The starting design is a 70-residue minibinder that lays two helices against a bacterial chalcone isomerase domain-containing protein.

Target sequence: MVAIMLLTAGPSAHAVTVEGVTFAETYQVEDTELHLRGSGLLRYLVFIKAYVGAFYLLPQEDARQALGPTPRRLELEYFHTISASDFADATRQKIADNVTADTLAALSARLEQFNALYRDVQPGDRYALTYRPGDGTELSLNGTPLGRIAGDDFAAAVFAIWLGTDPIDNDFRDALLGVQ

Starting design: QNLSLATLLSLYKEFLKSFKKFLEEYEELVEEKGEENLSKEEREYFRKHGDKFIEAGEIFEKKFKELAEQ

Co-folded model of the target and the binder:
């Protein structure tokens, strides 16, 4: 009985550790079970560990469809103090880089609603983005929901920051998608 | 876009810590073996990482200058 209370990595403890950060193998949202697709470390300027991440999809889903109408979740744990305004500026810039001007105009109000959800983070804080078709995209911080933004188009744009054709980092995208 | 001061300082502190550790590694090795006795592999390691530290330092300098000019 005491051994059950110890930290054991038994067969049922399906978790991945990246840079000392543990990500579960599954995430349950209502009646949908998402499965870890991949995880990785994002470095800044070679020497700086910026954050680690894990990406979740339905087990049958093709990685090429990650930005389609399918439930998905991205978890990112930060190793640095980052202000809410820096998150907002980076989000605005990366979405603008990845969509047409017409699409950006259509997303503008929701982008600012989303950016208003950001908080300052400290090392060890974890953001998560969870999208479900029909439910929109929820941002949470350390498991606490901050808000939800409607629209499949917004979801595709915000996840594209890490998973799109021009992501923040190609190696990080490939790690999140479980490809080499 | 320009980083906030808080974010920039957080990143810069890790850069400085990494750079200090790199210099200490070099000093320890020189103290142990003598600079004349470093292997080709050891010399290349310190040269390559030194170049990367210089590049990163120049980027931080630029970012601090941009912040100061706001």
């Amino acid at each position: 009985m005491v051994a059950i209370m110890l930290l054991t990595a038994g067969p049922s403890a399906h978790a991945v550790t990246v840079e000392g950060v543990t990500f579960a193998e599954t995430y349950q949202v209502e009646d949908t079970e998402l499965h870890l697709r991949g995880s990785g470390l994002l470095r800044y300027l070679v020497f700086i560990k910026a954050y680690v991440g894990a990406f979740y999809l339905l087990p049958q889903e093709d990685a090429r469809q990650a930005l389609g109408p399918t439930p998905r979740r991205l978890e990112l744990e930060y190793f640095h103090t980052i202000s809410a305004s820096d998150f907002a500026d980076a989000t605005r810039q990366k979405i603008a880089d990845n969509v047409t001007a017409d699409t950006l105009a259509a997303l503008s109000a929701r982008l600012e609603q989303f950016n208003a959800l950001y908080r300052d983070v400290q090392p060890g804080d974890r953001y998560a983005l969870t999208y479900r078709p029909g439910d929109g995209t929820e941002l949470s911080l350390n498991g606490t929901p901050l808000g939800r933004i409607a629209g499949d188009d917004f979801a595709a744009a915000v996840f594209a920051i890490w998973l799109g054709t021009d992501p923040i980092d190609n190696d990080f995208r490939d790690a999140l998608l479980g490809v080499q | 876009q320009n980083l906030s001061l808080a974010t920039l300082l957080s990143l810069y502190k890790e850069f400085l810590k990494s750079f200090k550790k790199f210099l200490e590694e070099y000093e320890e090795l020189v103290e142990e073996k003598g600079e004349e006795n470093l292997s080709k592999e050891e010399r290349e390691y310190f040269r390559k990482h030194g170049d990367k530290f210089i590049e990163a330092g120049e980027i931080f300098e630029k970012k601090f200058k941009e912040l100061a000019e706001q």

The binder's first helix and the loop before it meet a largely polar stretch of the target, with Ser4, Thr7, Ser10 and Glu14 hydrogen-bonding along the target's His80 to Asp86. The second helix rests on a hydrophobic patch formed by the target's Leu45, Phe47 and Ile48. All structures and effects here come from comparing computer predictions, and none is measured. Each mutant is built from and judged against the best design so far, called the parent.

Problem: Would you expect Ile59Leu to loosen the binder's hold on the target?

Solution: Yes, the predicted hold loosens greatly. Ile59 packs against the target's Leu45, whereas the mutant has no reliable pose. Leucine is similarly hydrophobic but branches farther from the backbone, so shape may matter here.

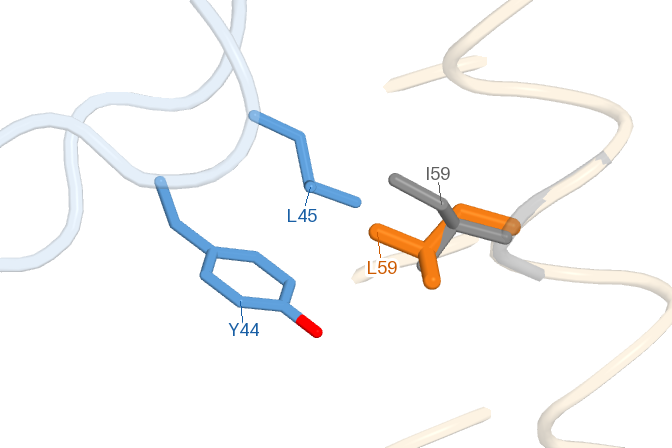
Ile59Leu overlaid on the parent's pose near target Tyr44 and Leu45, with the old side chain gray, the new one orange and target residues blue. These views use one predicted model apiece and draw its polar contacts as dashes; the description keeps to bonds found in a majority of the models.

Problem: Is Glu14Arg a gain or a loss for binding, in your view?

Solution: A large predicted loss. Glu14 lies against the target's Ile48 and His80 and hydrogen-bonds to the histidine. With arginine, the binder cannot be placed confidently. Losing the negative charge may be costly so near the target's Lys49.

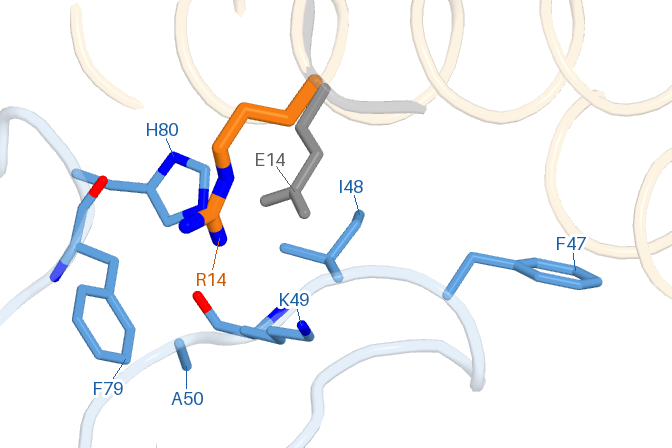
Glu14Arg overlaid on the parent's pose near target Ile48, Lys49 and His80.

Problem: Glu14Lys + Phe53Leu: keep or toss?

Solution: Toss; computed binding is far worse, and the pose becomes uncertain. The charge at position 14 is again reversed, and the ring that packs on the target's Phe47 is removed. Either could be responsible.

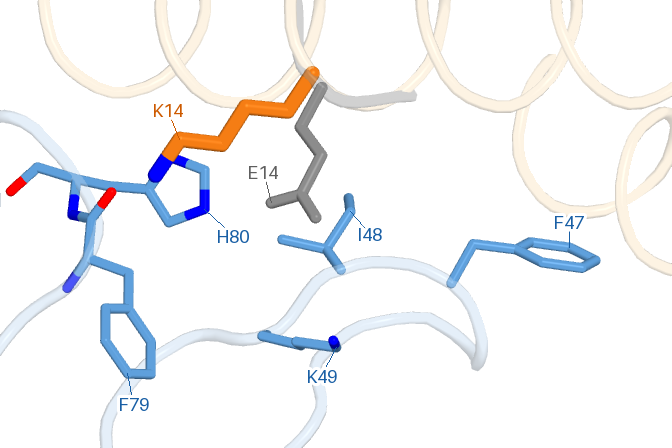
Glu14Lys overlaid on the parent's pose near target Ile48, Lys49 and His80.

Problem: What is the likely effect of Lys63Ile?

Solution: Likely a large loss in predicted binding. Lys63 only grazes the target's Tyr44, yet the mutant finds no convincing pose. So faint a contact does not explain the result.

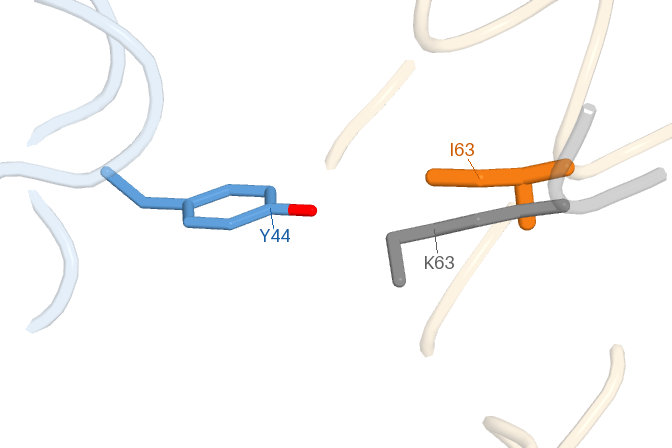
Lys63Ile beside target Tyr44.

Problem: Would you expect Leu3His + Ser10Thr + Leu11Asp + Ile59Arg to weaken the hold?

Solution: Yes, the modelled hold is much weaker, with no dependable pose. In the parent, Leu11 packs on the target's Tyr44, Ile48 and His80, and Ile59 on its Leu45. Burying charges there is plausibly expensive, though the edits cannot be separated.

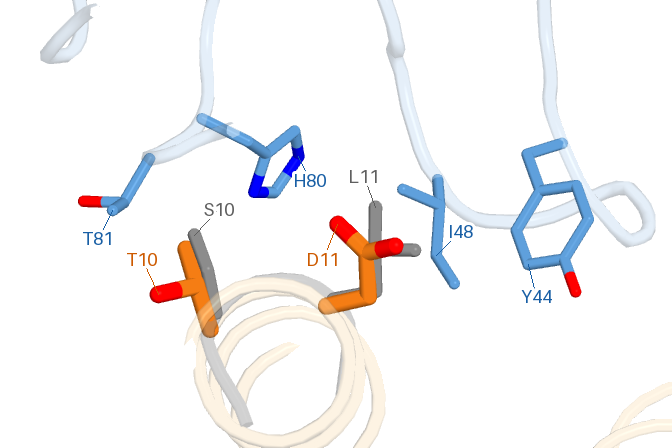
Ser10Thr and Leu11Asp overlaid on the parent's pose near target Tyr44, Ile48, His80 and Thr81.

Problem: Would you call Leu3Asn + Leu11Trp a gain or a loss?

Solution: Seemingly a loss in predicted binding. Trp11 keeps the leucine's partners, Asn3 loses a faint touch on the target's Tyr44, and the binder's Gln1 gains contact with the target's Asp89. Tryptophan may be too bulky, but the contacts show no clear cause.

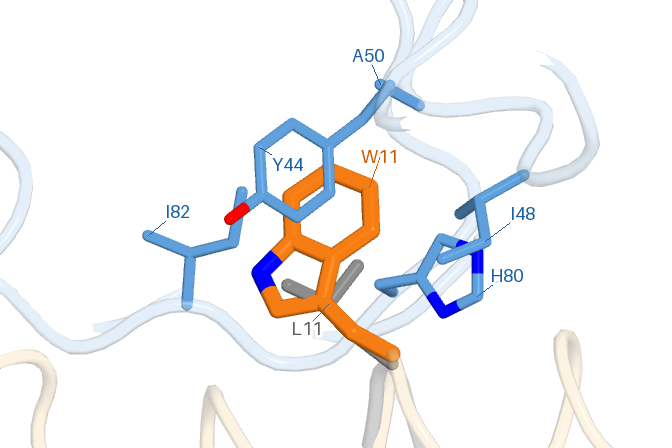
Leu11Trp among target Tyr44, Ile48 and His80.

Problem: Gln1Arg + Thr7Ser + Phe53His + Phe60Leu: keep or toss?

Solution: Toss; predicted binding falls sharply and the placement is unresolved. Serine lacks the methyl group of Thr7, which packs on the target's Ile82 and Asp86. Both phenylalanines also give way to smaller residues, so thinner packing is a possible cause.

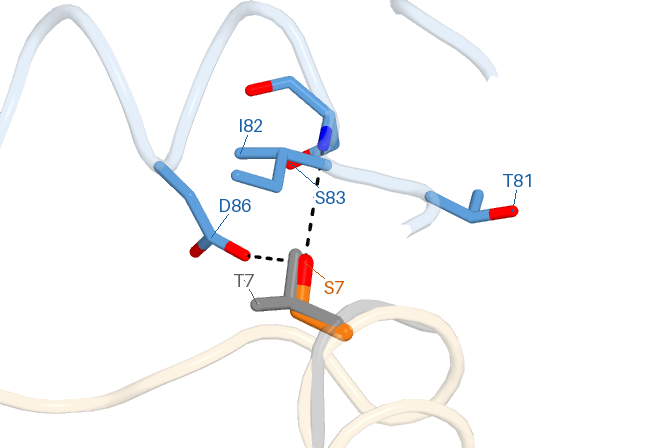
Thr7Ser near target Ile82, Ser83 and Asp86.

Problem: What is Leu3Ala + Ser10Ile + Glu14Gln + Lys52Glu likely to do?

Solution: Binding is predicted to drop steeply, and no trustworthy pose emerges. Isoleucine lacks the hydroxyl with which Ser10 bonds to the target's His80 and Thr81, and glutamine removes the charge at position 14. No single edit can be blamed.

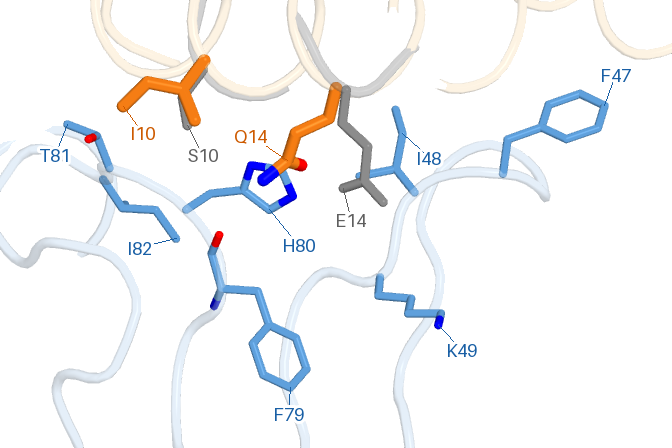
Glu14Gln and Ser10Ile overlaid on the parent's pose near target Ile48, His80 and Thr81.

Problem: Would you expect Ser18Leu to loosen the hold?

Solution: No, the predicted hold tightens greatly, and this mutant becomes the parent. Ser18 hardly reaches the target's Phe47, while leucine packs on both Phe47 and Ile48, probably covering more of the hydrophobic patch. The binder's His49 also gains contact with Phe47, and its Phe60 with the target's Tyr44. Leu11 leaves Ile48, and Glu14 loses its hydrogen bond to His80, so that bond appears dispensable.

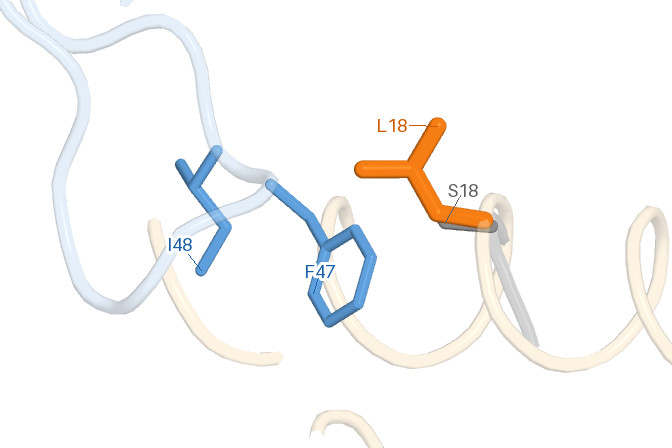
Ser18Leu beside target Phe47 and Ile48.

Problem: In your view, is Leu3Phe + Glu66Asp a gain or a loss?

Solution: A predicted gain, and both edits pass into the parent. Phe3 packs on the target's Tyr44, which leucine only brushed. Position 66 makes no lasting target contact either way, so the aromatic ring is the likelier contributor, although it is not tested alone.

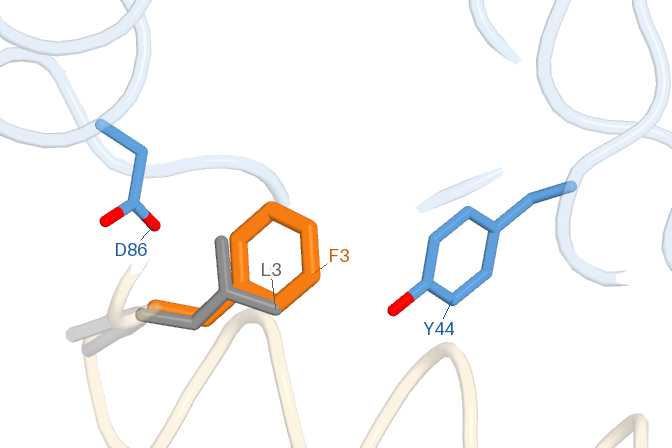
Leu3Phe near target Tyr44 and Asp86.

Problem: His49Asn: keep or toss?

Solution: Either; computed binding is about the same, and the parent stays. His49 packs on the target's Phe47 and the smaller asparagine just skims it, suggesting that this contact adds little.

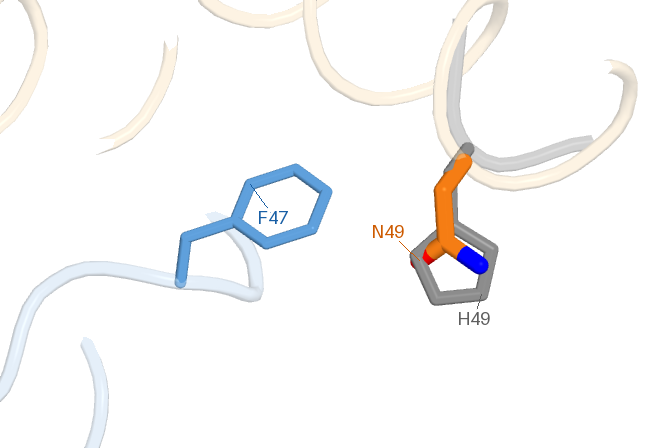
His49Asn beside target Phe47.

Problem: What is the likely effect of Phe53Pro + Ala56Trp?

Solution: Likely a large loss in modelled binding, with no settled pose. Proline removes the ring resting on the target's Phe47 and tends to break helices. Tryptophan may crowd the spot where little Ala56 meets the target's Leu45.

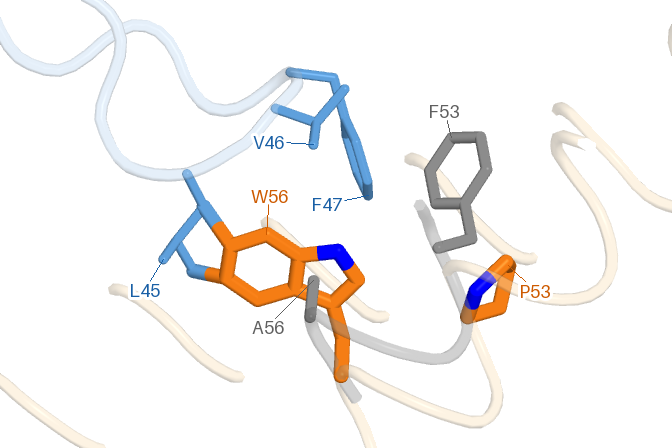
Ala56Trp and Phe53Pro near target Leu45, Val46 and Phe47.

Problem: Would you expect Lys52Asn to weaken the hold?

Solution: No, the predicted hold is essentially unchanged, and the parent stays. Both side chains pack on the target's Val46 and Phe47, so the lysine's positive charge seems unnecessary.

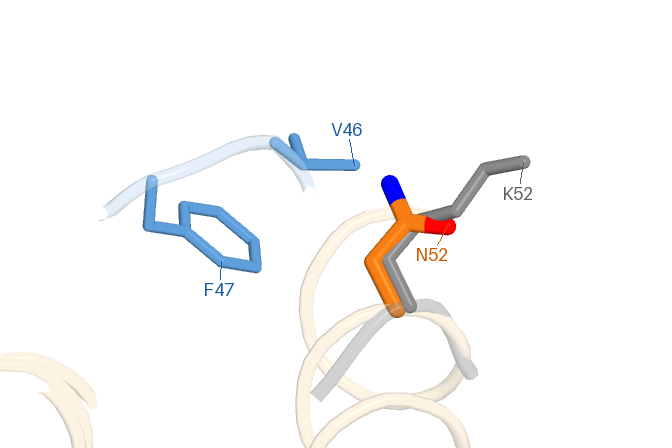
Lys52Asn beside target Val46 and Phe47.

Problem: Do you see Ser10Arg + Leu11Asn + Ala56Ile + Ile59Asp as a gain or a loss?

Solution: A heavy predicted loss, with the binder's position left in doubt. Arginine replaces the small hydroxyl beside the target's His80 and Thr81, and polar groups replace hydrophobic ones facing its Tyr44 and Leu45. Isoleucine also adds bulk against Leu45. Any of these might contribute.

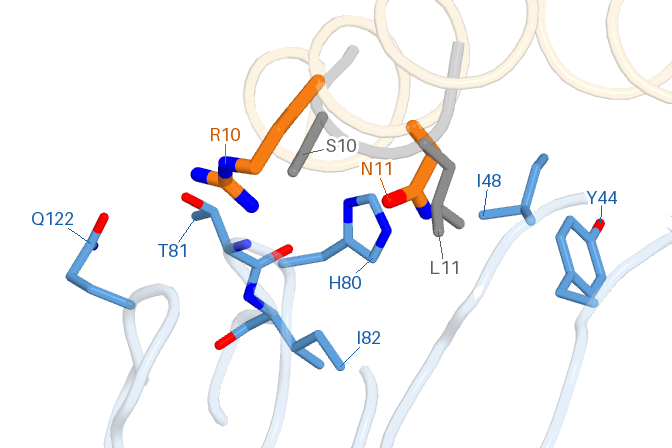
Ser10Arg and Leu11Asn overlaid on the parent's pose near target Tyr44, His80 and Thr81.

Problem: Phe15Tyr + His49Asn + Lys52Asn + Lys63Gln: keep or toss?

Solution: Keep; predicted binding improves, and all four edits enter the parent. Gln63 hydrogen-bonds to the target's Tyr44, which lysine scarcely touched. Tyr15 retains the packing on the target's Ile48, and both asparagines pack on its Phe47. Since each asparagine is neutral alone, the new hydrogen bond is an appealing explanation, but Tyr15 or the combination could also matter.

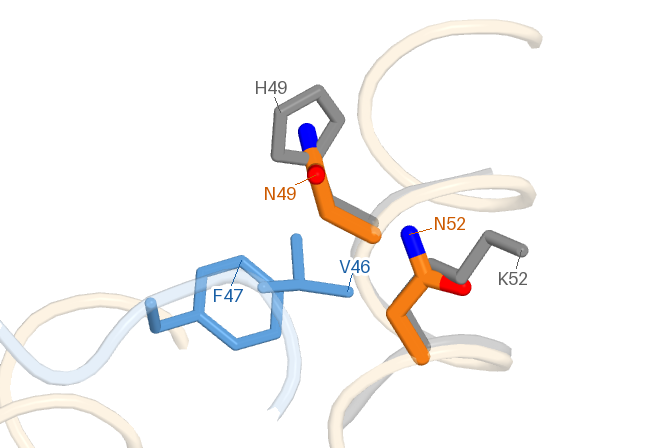
Lys52Asn and His49Asn near target Val46 and Phe47.

Problem: What is Ser4Lys + Ser10Val likely to do?

Solution: Predicted binding declines. Lys4 gains a salt bridge with the target's Asp89 but gives up serine's side-chain hydrogen bonds to Ser83 and Asp86. Val10 packs on the target's His80 without the former bonds to His80 and Thr81. The new charge pair apparently cannot make up for the lost hydroxyls.

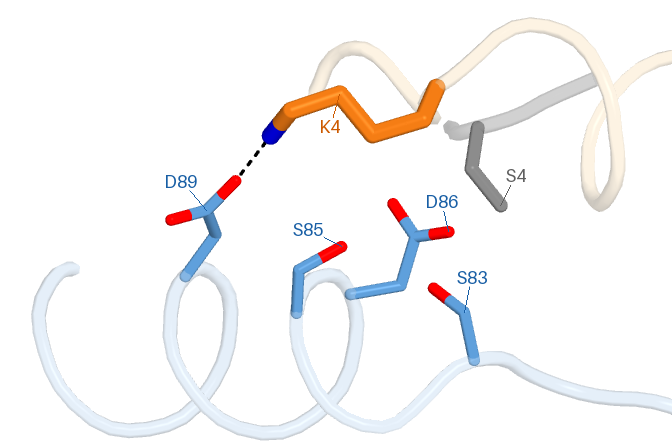
Ser4Lys near target Ser83, Asp86 and Asp89.

Problem: Would you expect Phe3Arg + Leu11Phe + Glu14Thr + Leu18Ile to loosen the hold?

Solution: Yes, the computed hold loosens greatly, and the binder shifts. Arg3 bonds to the backbone of the target's Arg43 and Tyr44 and forms a salt bridge with its Asp169. Phe11, Thr14 and Ile18 all meet Tyr44, while positions 14 and 18 abandon the target's Ile48. The new contacts seem a poor exchange for the old fit.

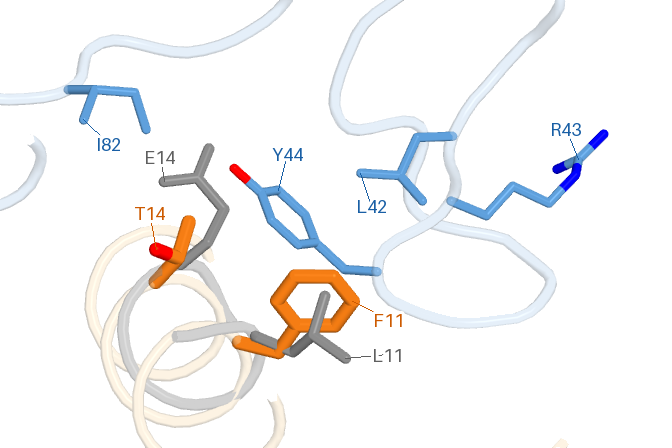
Leu11Phe and Glu14Thr near target Arg43, Tyr44 and Ile82, with the old binder overlaid on the new pose.

The best design carries Leu3Phe + Phe15Tyr + Ser18Leu + His49Asn + Lys52Asn + Lys63Gln + Glu66Asp. It is predicted to bind far better than the start, with a confidently modelled interface.

Final design: QNFSLATLLSLYKEYLKLFKKFLEEYEELVEEKGEENLSKEEREYFRKNGDNFIEAGEIFEKQFKDLAEQ

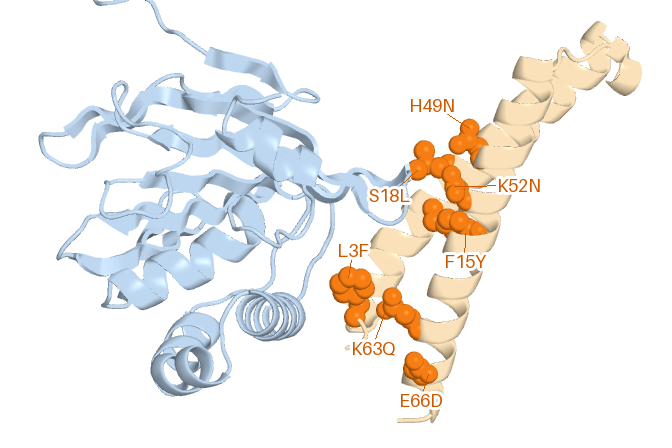
The final complex, with the target pale blue, the binder pale orange and side chains that differ from the start as orange spheres.

Against this target, the predictions favor close hydrophobic cover of its Tyr44 to Ile48 stretch. The clearest gain comes from leucine at binder position 18, against the target's Phe47 and Ile48. The binder's Leu11, Tyr15, Phe53, Ala56, Ile59 and Phe60 complete that cover, while an aromatic ring at 3 and a glutamine at 63 appear to suit the target's Tyr44. Along the target's His80 to Asp86, the predictions favor small hydroxyl side chains at binder positions 4, 7 and 10, with glutamate at 14. Positions 49 and 52 tolerate asparagine.

The predictions argue against arginine at binder position 14, isoleucine at 63 and even a change to leucine at 59. Less certainly, since these edits come in groups, they discourage polar residues at 11 and 59, bulk at 56, replacing the rings at 53 and 60, and trading the hydroxyls for charged or hydrophobic side chains.